# Fitting a nanobody to a helix-turn-helix protein

How can a binder cover exposed leucines while satisfying the charged side chains around them? That is the problem at this largely helical site on a helix-turn-helix domain-containing protein from Enterococcus cecorum. Burying nonpolar surface is generally favorable, but a charge taken out of water needs a polar partner.

All structures and outcomes here come from computational predictions of the interface, not from measurements.

Target sequence: MDKKAIGERIRLIRLSKGMTLEEFGKLFNTSKGIISRWENGEGLPRPERLVRLSEISGKSVEYILYGK

Starting nanobody (VHH) sequence: QVQLQESGGGLVQPGGSLRLSCAASGLFSSIKYAGWFRQAPGKEREFVAMISMRSGITDYADSVKGRFTISRDNGKNTVYLQMDSLKPEDTAVYYCAASTTPDGFNVNPGSSASWGQGTQVTVSS

Numbering is sequential along each chain and follows no antibody scheme. Each step mutates the running best nanobody and is compared with it.

## Step 1

Q: What do S52H, T58V and F105M do to the starting design?

A: Predicted affinity falls sharply, and the starting design stays. Originally, binder S52 hydrogen-bonds to target E8, the T58 backbone bonds to target Y63, and F105 rests on target L15. The variant has no reliable pose, so the cause is unresolved.

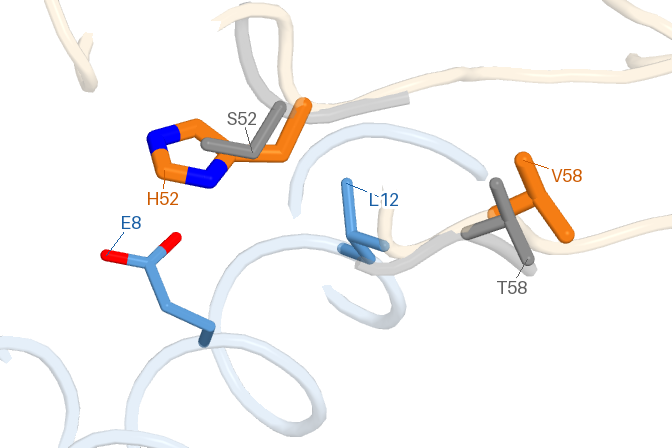
S52H and T58V near target E8 and L12, with old side chains gray, new ones orange and target residues blue. Only one of the repeated predictions is pictured each time, with dashes for its possible hydrogen bonds; the description keeps to bonds found in a majority of the models.

## Step 2

Q: How do M50L, R54M and G104Y fare together?

A: The variant ranks higher and becomes the running best. In CDR2, leucine keeps methionine's contacts with target L12 and L15 and adds S16. Binder R54 and G104 only grazed the target, and their replacements make no consistent contact here. A better fit for branched leucine is plausible, but no mutation is isolated.

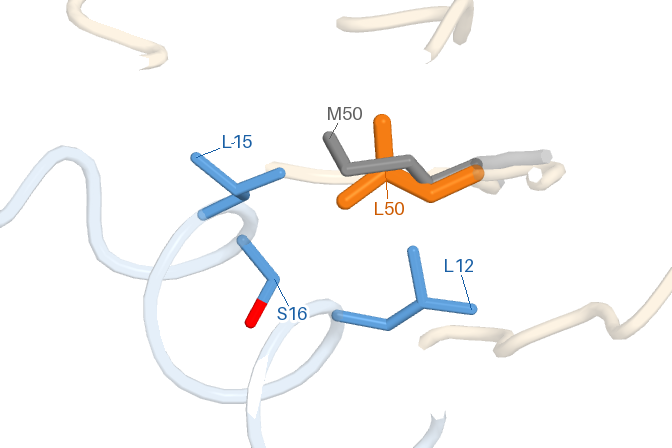
M50L beside target L12, L15 and S16.

## Step 3

Q: What follows from Y33A, D103G and N106Q?

A: The result is a predicted loss, and none is kept. Binder Y33, in CDR1, hydrogen-bonds to target E8 and R11 and packs against both, plus L12 and L15. Alanine merely brushes the leucines. Binder position 103 loses its backbone bond to target R14, and bonds to target Y63 also disappear. Neither N106 nor Q106 holds a steady contact. Removing tyrosine probably matters, though its share is unknown.

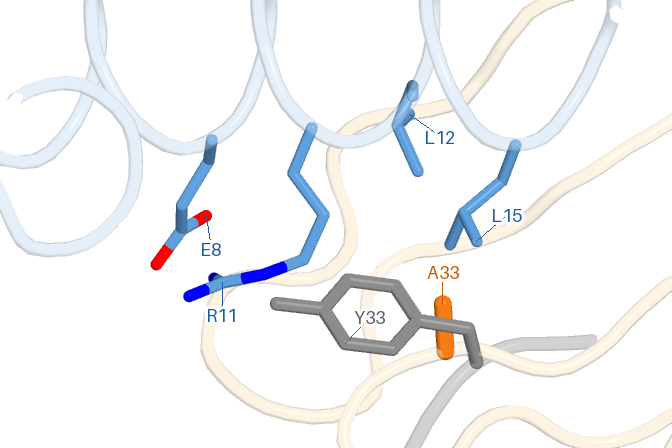
Y33A beside target E8, R11, L12 and L15.

## Step 4

Q: What does D103L do in CDR3?

A: Predicted affinity is about level, so aspartate stays. The bond to target R14 uses the binder's backbone and survives the swap. Binder V107 gains contact with target G18, without evident benefit.

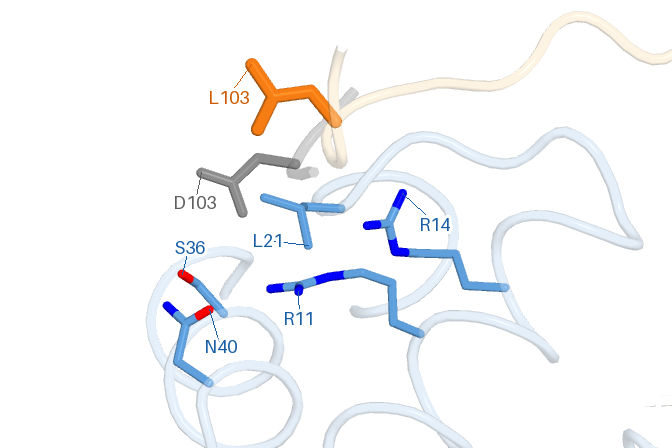
D103L near target R11, R14 and L21.

## Step 5

Q: How does D103Y compare?

A: Predicted affinity rises, and Y103 is carried forward. The backbone bond to target R14 persists, binder V107 meets target G18, and binder Y33 stops packing against target E8. Leucine brings the same V107 contact, so the contacts do not explain tyrosine's advantage.

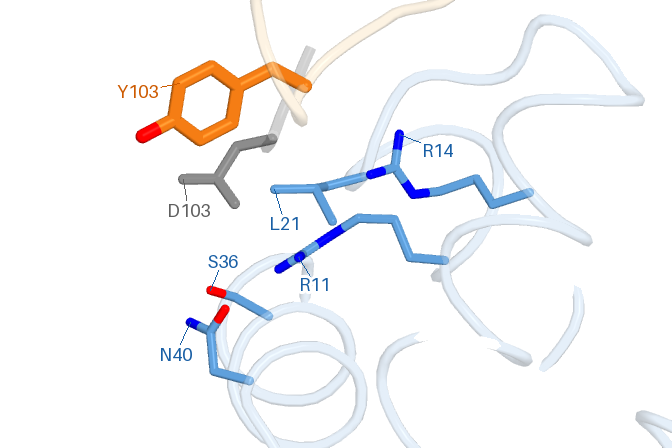
D103Y near target R11, R14 and L21.

## Step 6

Q: What happens when Y104F removes a hydroxyl?

A: The design ranks lower, and tyrosine stays. In the running best, binder Y104 now lies against target G18 and T20. Phenylalanine keeps only T20, although binder Y33 regains packing with target E8. The hydroxyl may help seat the ring across this target loop.

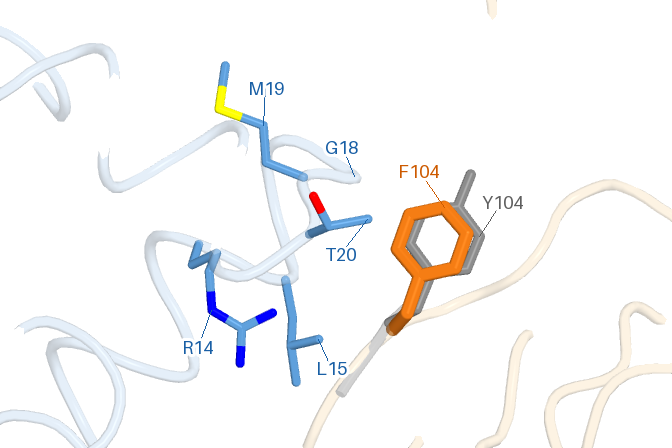
Y104F beside target G18, M19 and T20.

## Step 7

Q: What is the effect of F105V?

A: The calculation disfavors it, so F105 remains. Both side chains touch target L15, and binder Y33 again picks up packing with target E8. Valine may be too short to cover the target leucine as well.

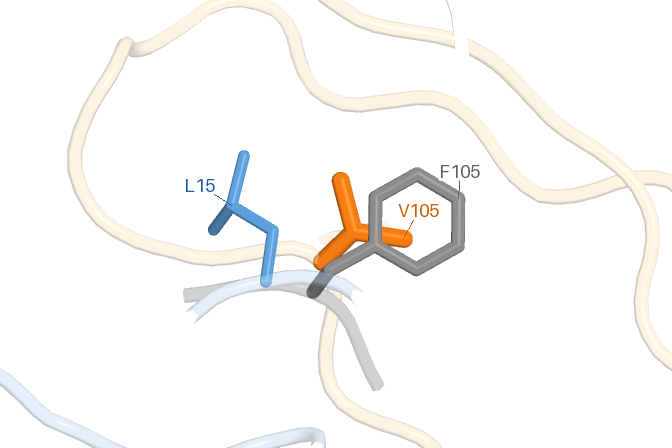
F105V beside target L15.

## Step 8

Q: Where do L50M, P102G and Y104G leave the design?

A: It ranks far lower and is dropped. Binder position 50 loses target S16, position 102 loses packing with target R11, and position 104 loses target G18 and T20. Binder V107 also leaves target G18. Thinner packing and a loop loosened by two glycines could both contribute.

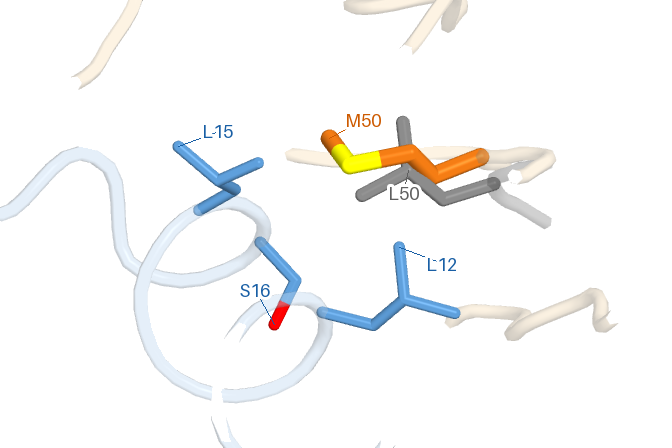
L50M beside target L12, L15 and S16.

## Step 9

Q: What does P102A do alone?

A: Predicted affinity falls, and proline is retained. Alanine preserves both the packing against target R11 and the backbone bond to target R14, so lost contacts offer no explanation. Proline's ring may hold CDR3 in a suitable shape, which would also fit the glycine variant.

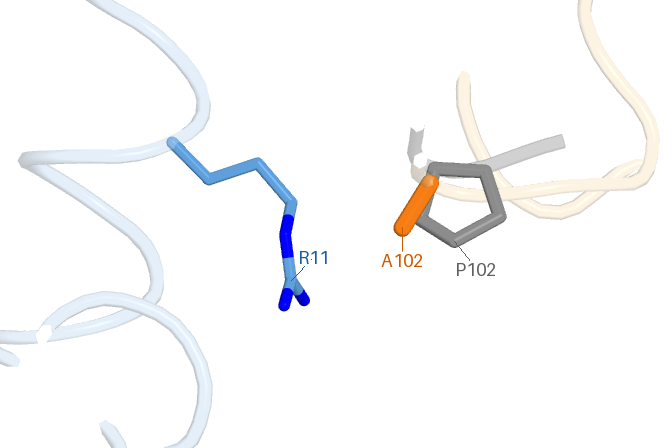
P102A beside target R11.

## Step 10

Q: How does the calculation treat Y33R, S52K and F105Y?

A: It strongly disfavors them, and none is kept. No trustworthy pose emerges. Binder Y33 and S52 previously bonded to target E8, while F105 covered target L15. Positive charges might seem suited to that glutamate, but nearby target R11 could repel them, and long side chains may not fit.

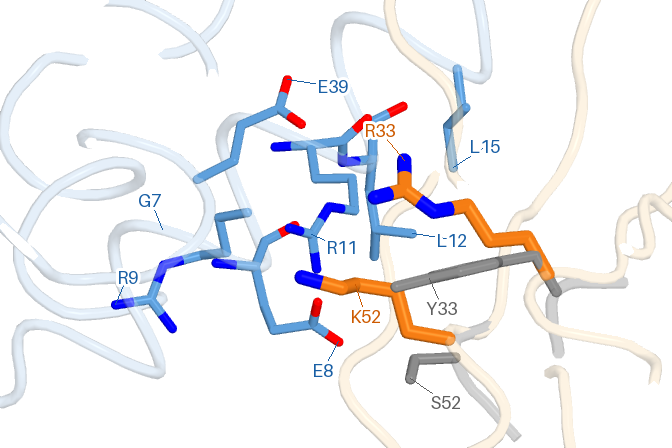
Y33R and S52K laid onto the earlier design's pose, near target E8, R11 and L12.

## Step 11

Q: What comes of Y33D, S52Y and Y104I?

A: The predicted loss is large, leaving the running best unchanged. With the pose uncertain, only the old contacts offer clues. The mutations remove the rings that cover target L12 and L15 and target G18 and T20, while adding bulk beside target E8. Any of these could be responsible.

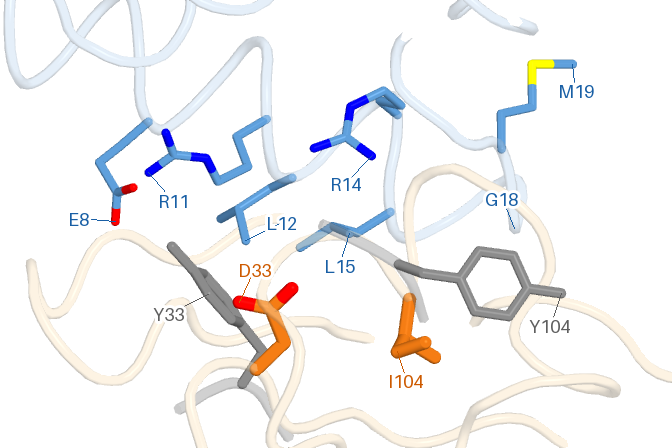
Y33D and Y104I laid onto the earlier design's pose, near target E8, R11, L15 and G18.

## Step 12

Q: How do Y33L, T58Y and F105Q perform?

A: Predicted affinity falls steeply, and the set is discarded. The variant cannot be placed reliably. Leucine cannot make tyrosine's hydrogen bonds to target E8 and R11, and glutamine is a polar partner for target L15. Binder T58 bonded to target Y63 through its backbone, making that replacement harder to judge.

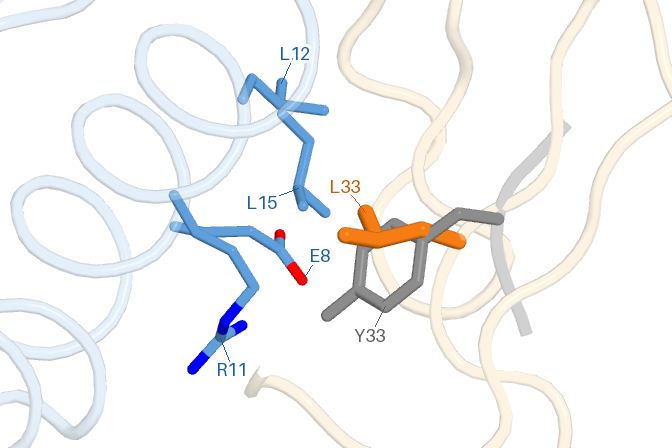
Y33L beside target E8, R11, L12 and L15.

## Step 13

Q: What does S52R do by itself?

A: It ranks far lower, so serine stays. Binder S52 offered target E8 a short hydrogen bond, whereas arginine yields no dependable pose despite its complementary charge. Space is probably tight, consistent with the variants carrying histidine, lysine or tyrosine here.

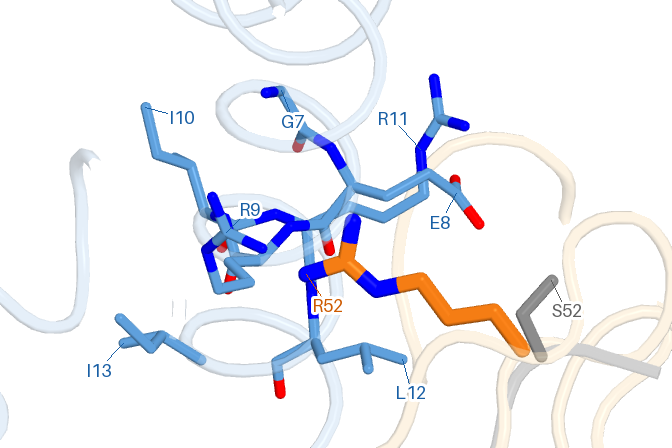
S52R laid onto the earlier design's pose, near target E8, R9, R11 and L12.

## Step 14

Q: What happens with I57S in CDR2?

A: A large predicted loss follows, and isoleucine remains. Binder I57 lies against target A5 and E8, while the serine variant has no convincing pose. Small, polar serine probably cannot replace that nonpolar cover, which even the carbon atoms of a glutamate can use.

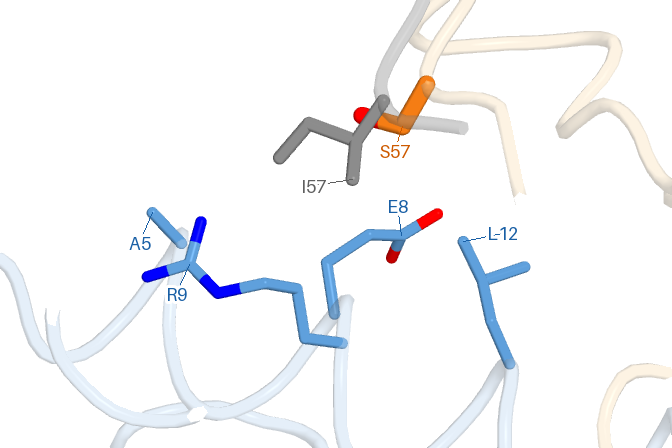
I57S beside target A5, E8, R9 and L12.

## Step 15

Q: How does F105L fare?

A: It brings a predicted gain and joins the running best. Leucine still meets target L15, while binder Y33 regains packing with target E8 and binder F37 with target S16. Leucine may reach farther than valine yet let its neighbors settle better than phenylalanine does.

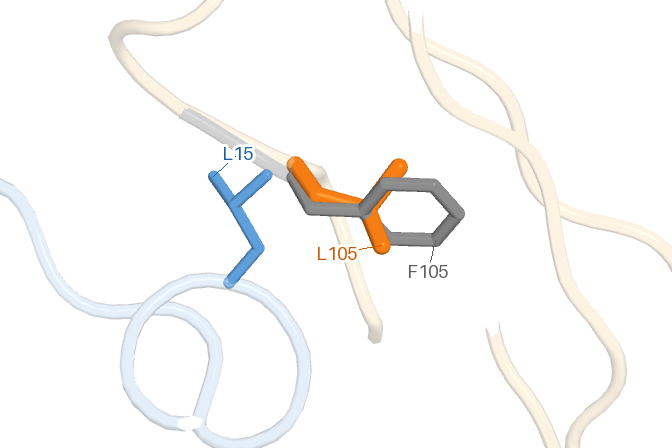
F105L beside target L15.

## Step 16

Q: What does L105H change?

A: Predicted affinity falls sharply, so leucine stays. Histidine leaves target L15 and only skims target T20. Binder D59 loses its hydrogen bond to target Y63, binder D62 its salt bridge to target K59, and binder Y103 its backbone bond to target R14. A polar ring here seems to unsettle the wider interface.

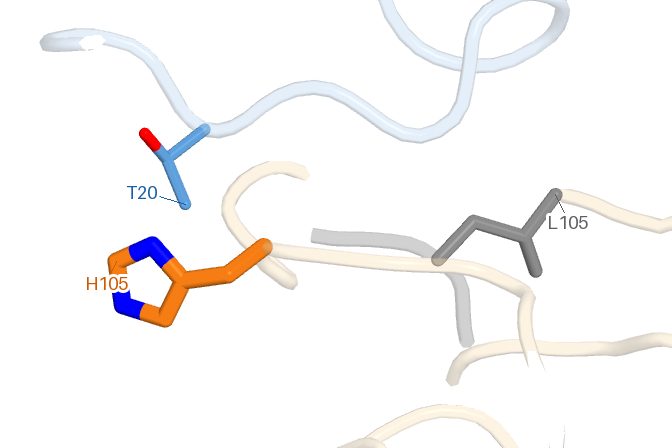
L105H near target T20, with the old binder laid onto the new pose.

## Step 17

Q: What results from Y33L, Y103V and L105F?

A: The combination is strongly disfavored and is not kept. It has no reliable pose. It removes the hydroxyl that bonds to target E8 and R11, alters the residue bonded to target R14, and reverses the favored mutation beside target L15. These effects cannot be separated.

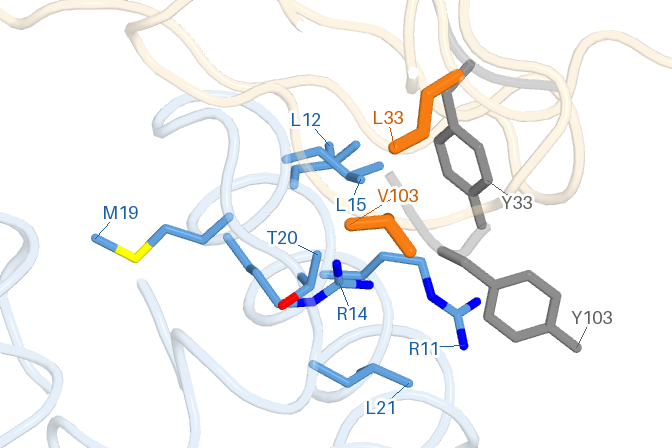
Y33L and Y103V laid onto the earlier design's pose, near target R11, L12, R14 and L15.

## What this target wants

The best design overall comes from step 15. It carries M50L, R54M, D103Y, G104Y and F105L, and its predicted affinity is far above the start's.

Final sequence: QVQLQESGGGLVQPGGSLRLSCAASGLFSSIKYAGWFRQAPGKEREFVALISMMSGITDYADSVKGRFTISRDNGKNTVYLQMDSLKPEDTAVYYCAASTTPYYLNVNPGSSASWGQGTQVTVSS

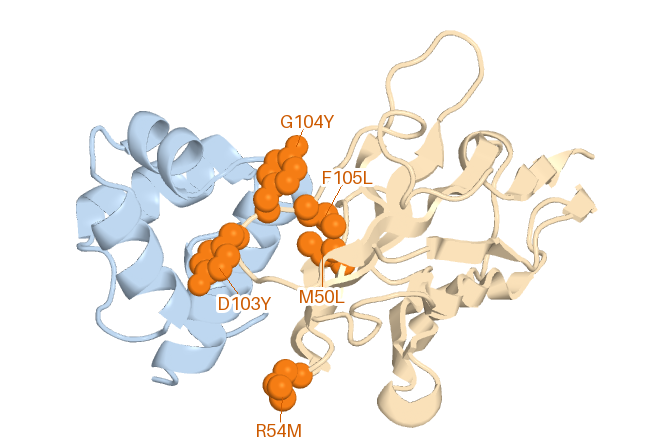
The final complex, with the target pale blue, the binder pale orange and side chains that differ from the start as orange spheres.

The predictions favor nonpolar cover for target L12 and L15, supplied by binder Y33, L50 and L105. At 105, leucine ranks above phenylalanine, valine and histidine. Y33 also hydrogen-bonds to the neighboring charges, and every variant replacing it ranks lower, though always with other mutations present.

Around target E8, they favor a small hydrogen-bond donor at binder position 52 and a sizable hydrophobic side chain at 57. In CDR3, they favor proline at 102 and tyrosines at 103 and 104, along target R11, R14 and the G18 to T20 loop. Binder D59 and D62 form modelled salt bridges with target K59, although neither is tested by mutation.

The calculation argues against bulk at binder position 52, a small polar residue at 57, a short or polar one at 105, and giving up the proline at 102 or the hydroxyl at 104.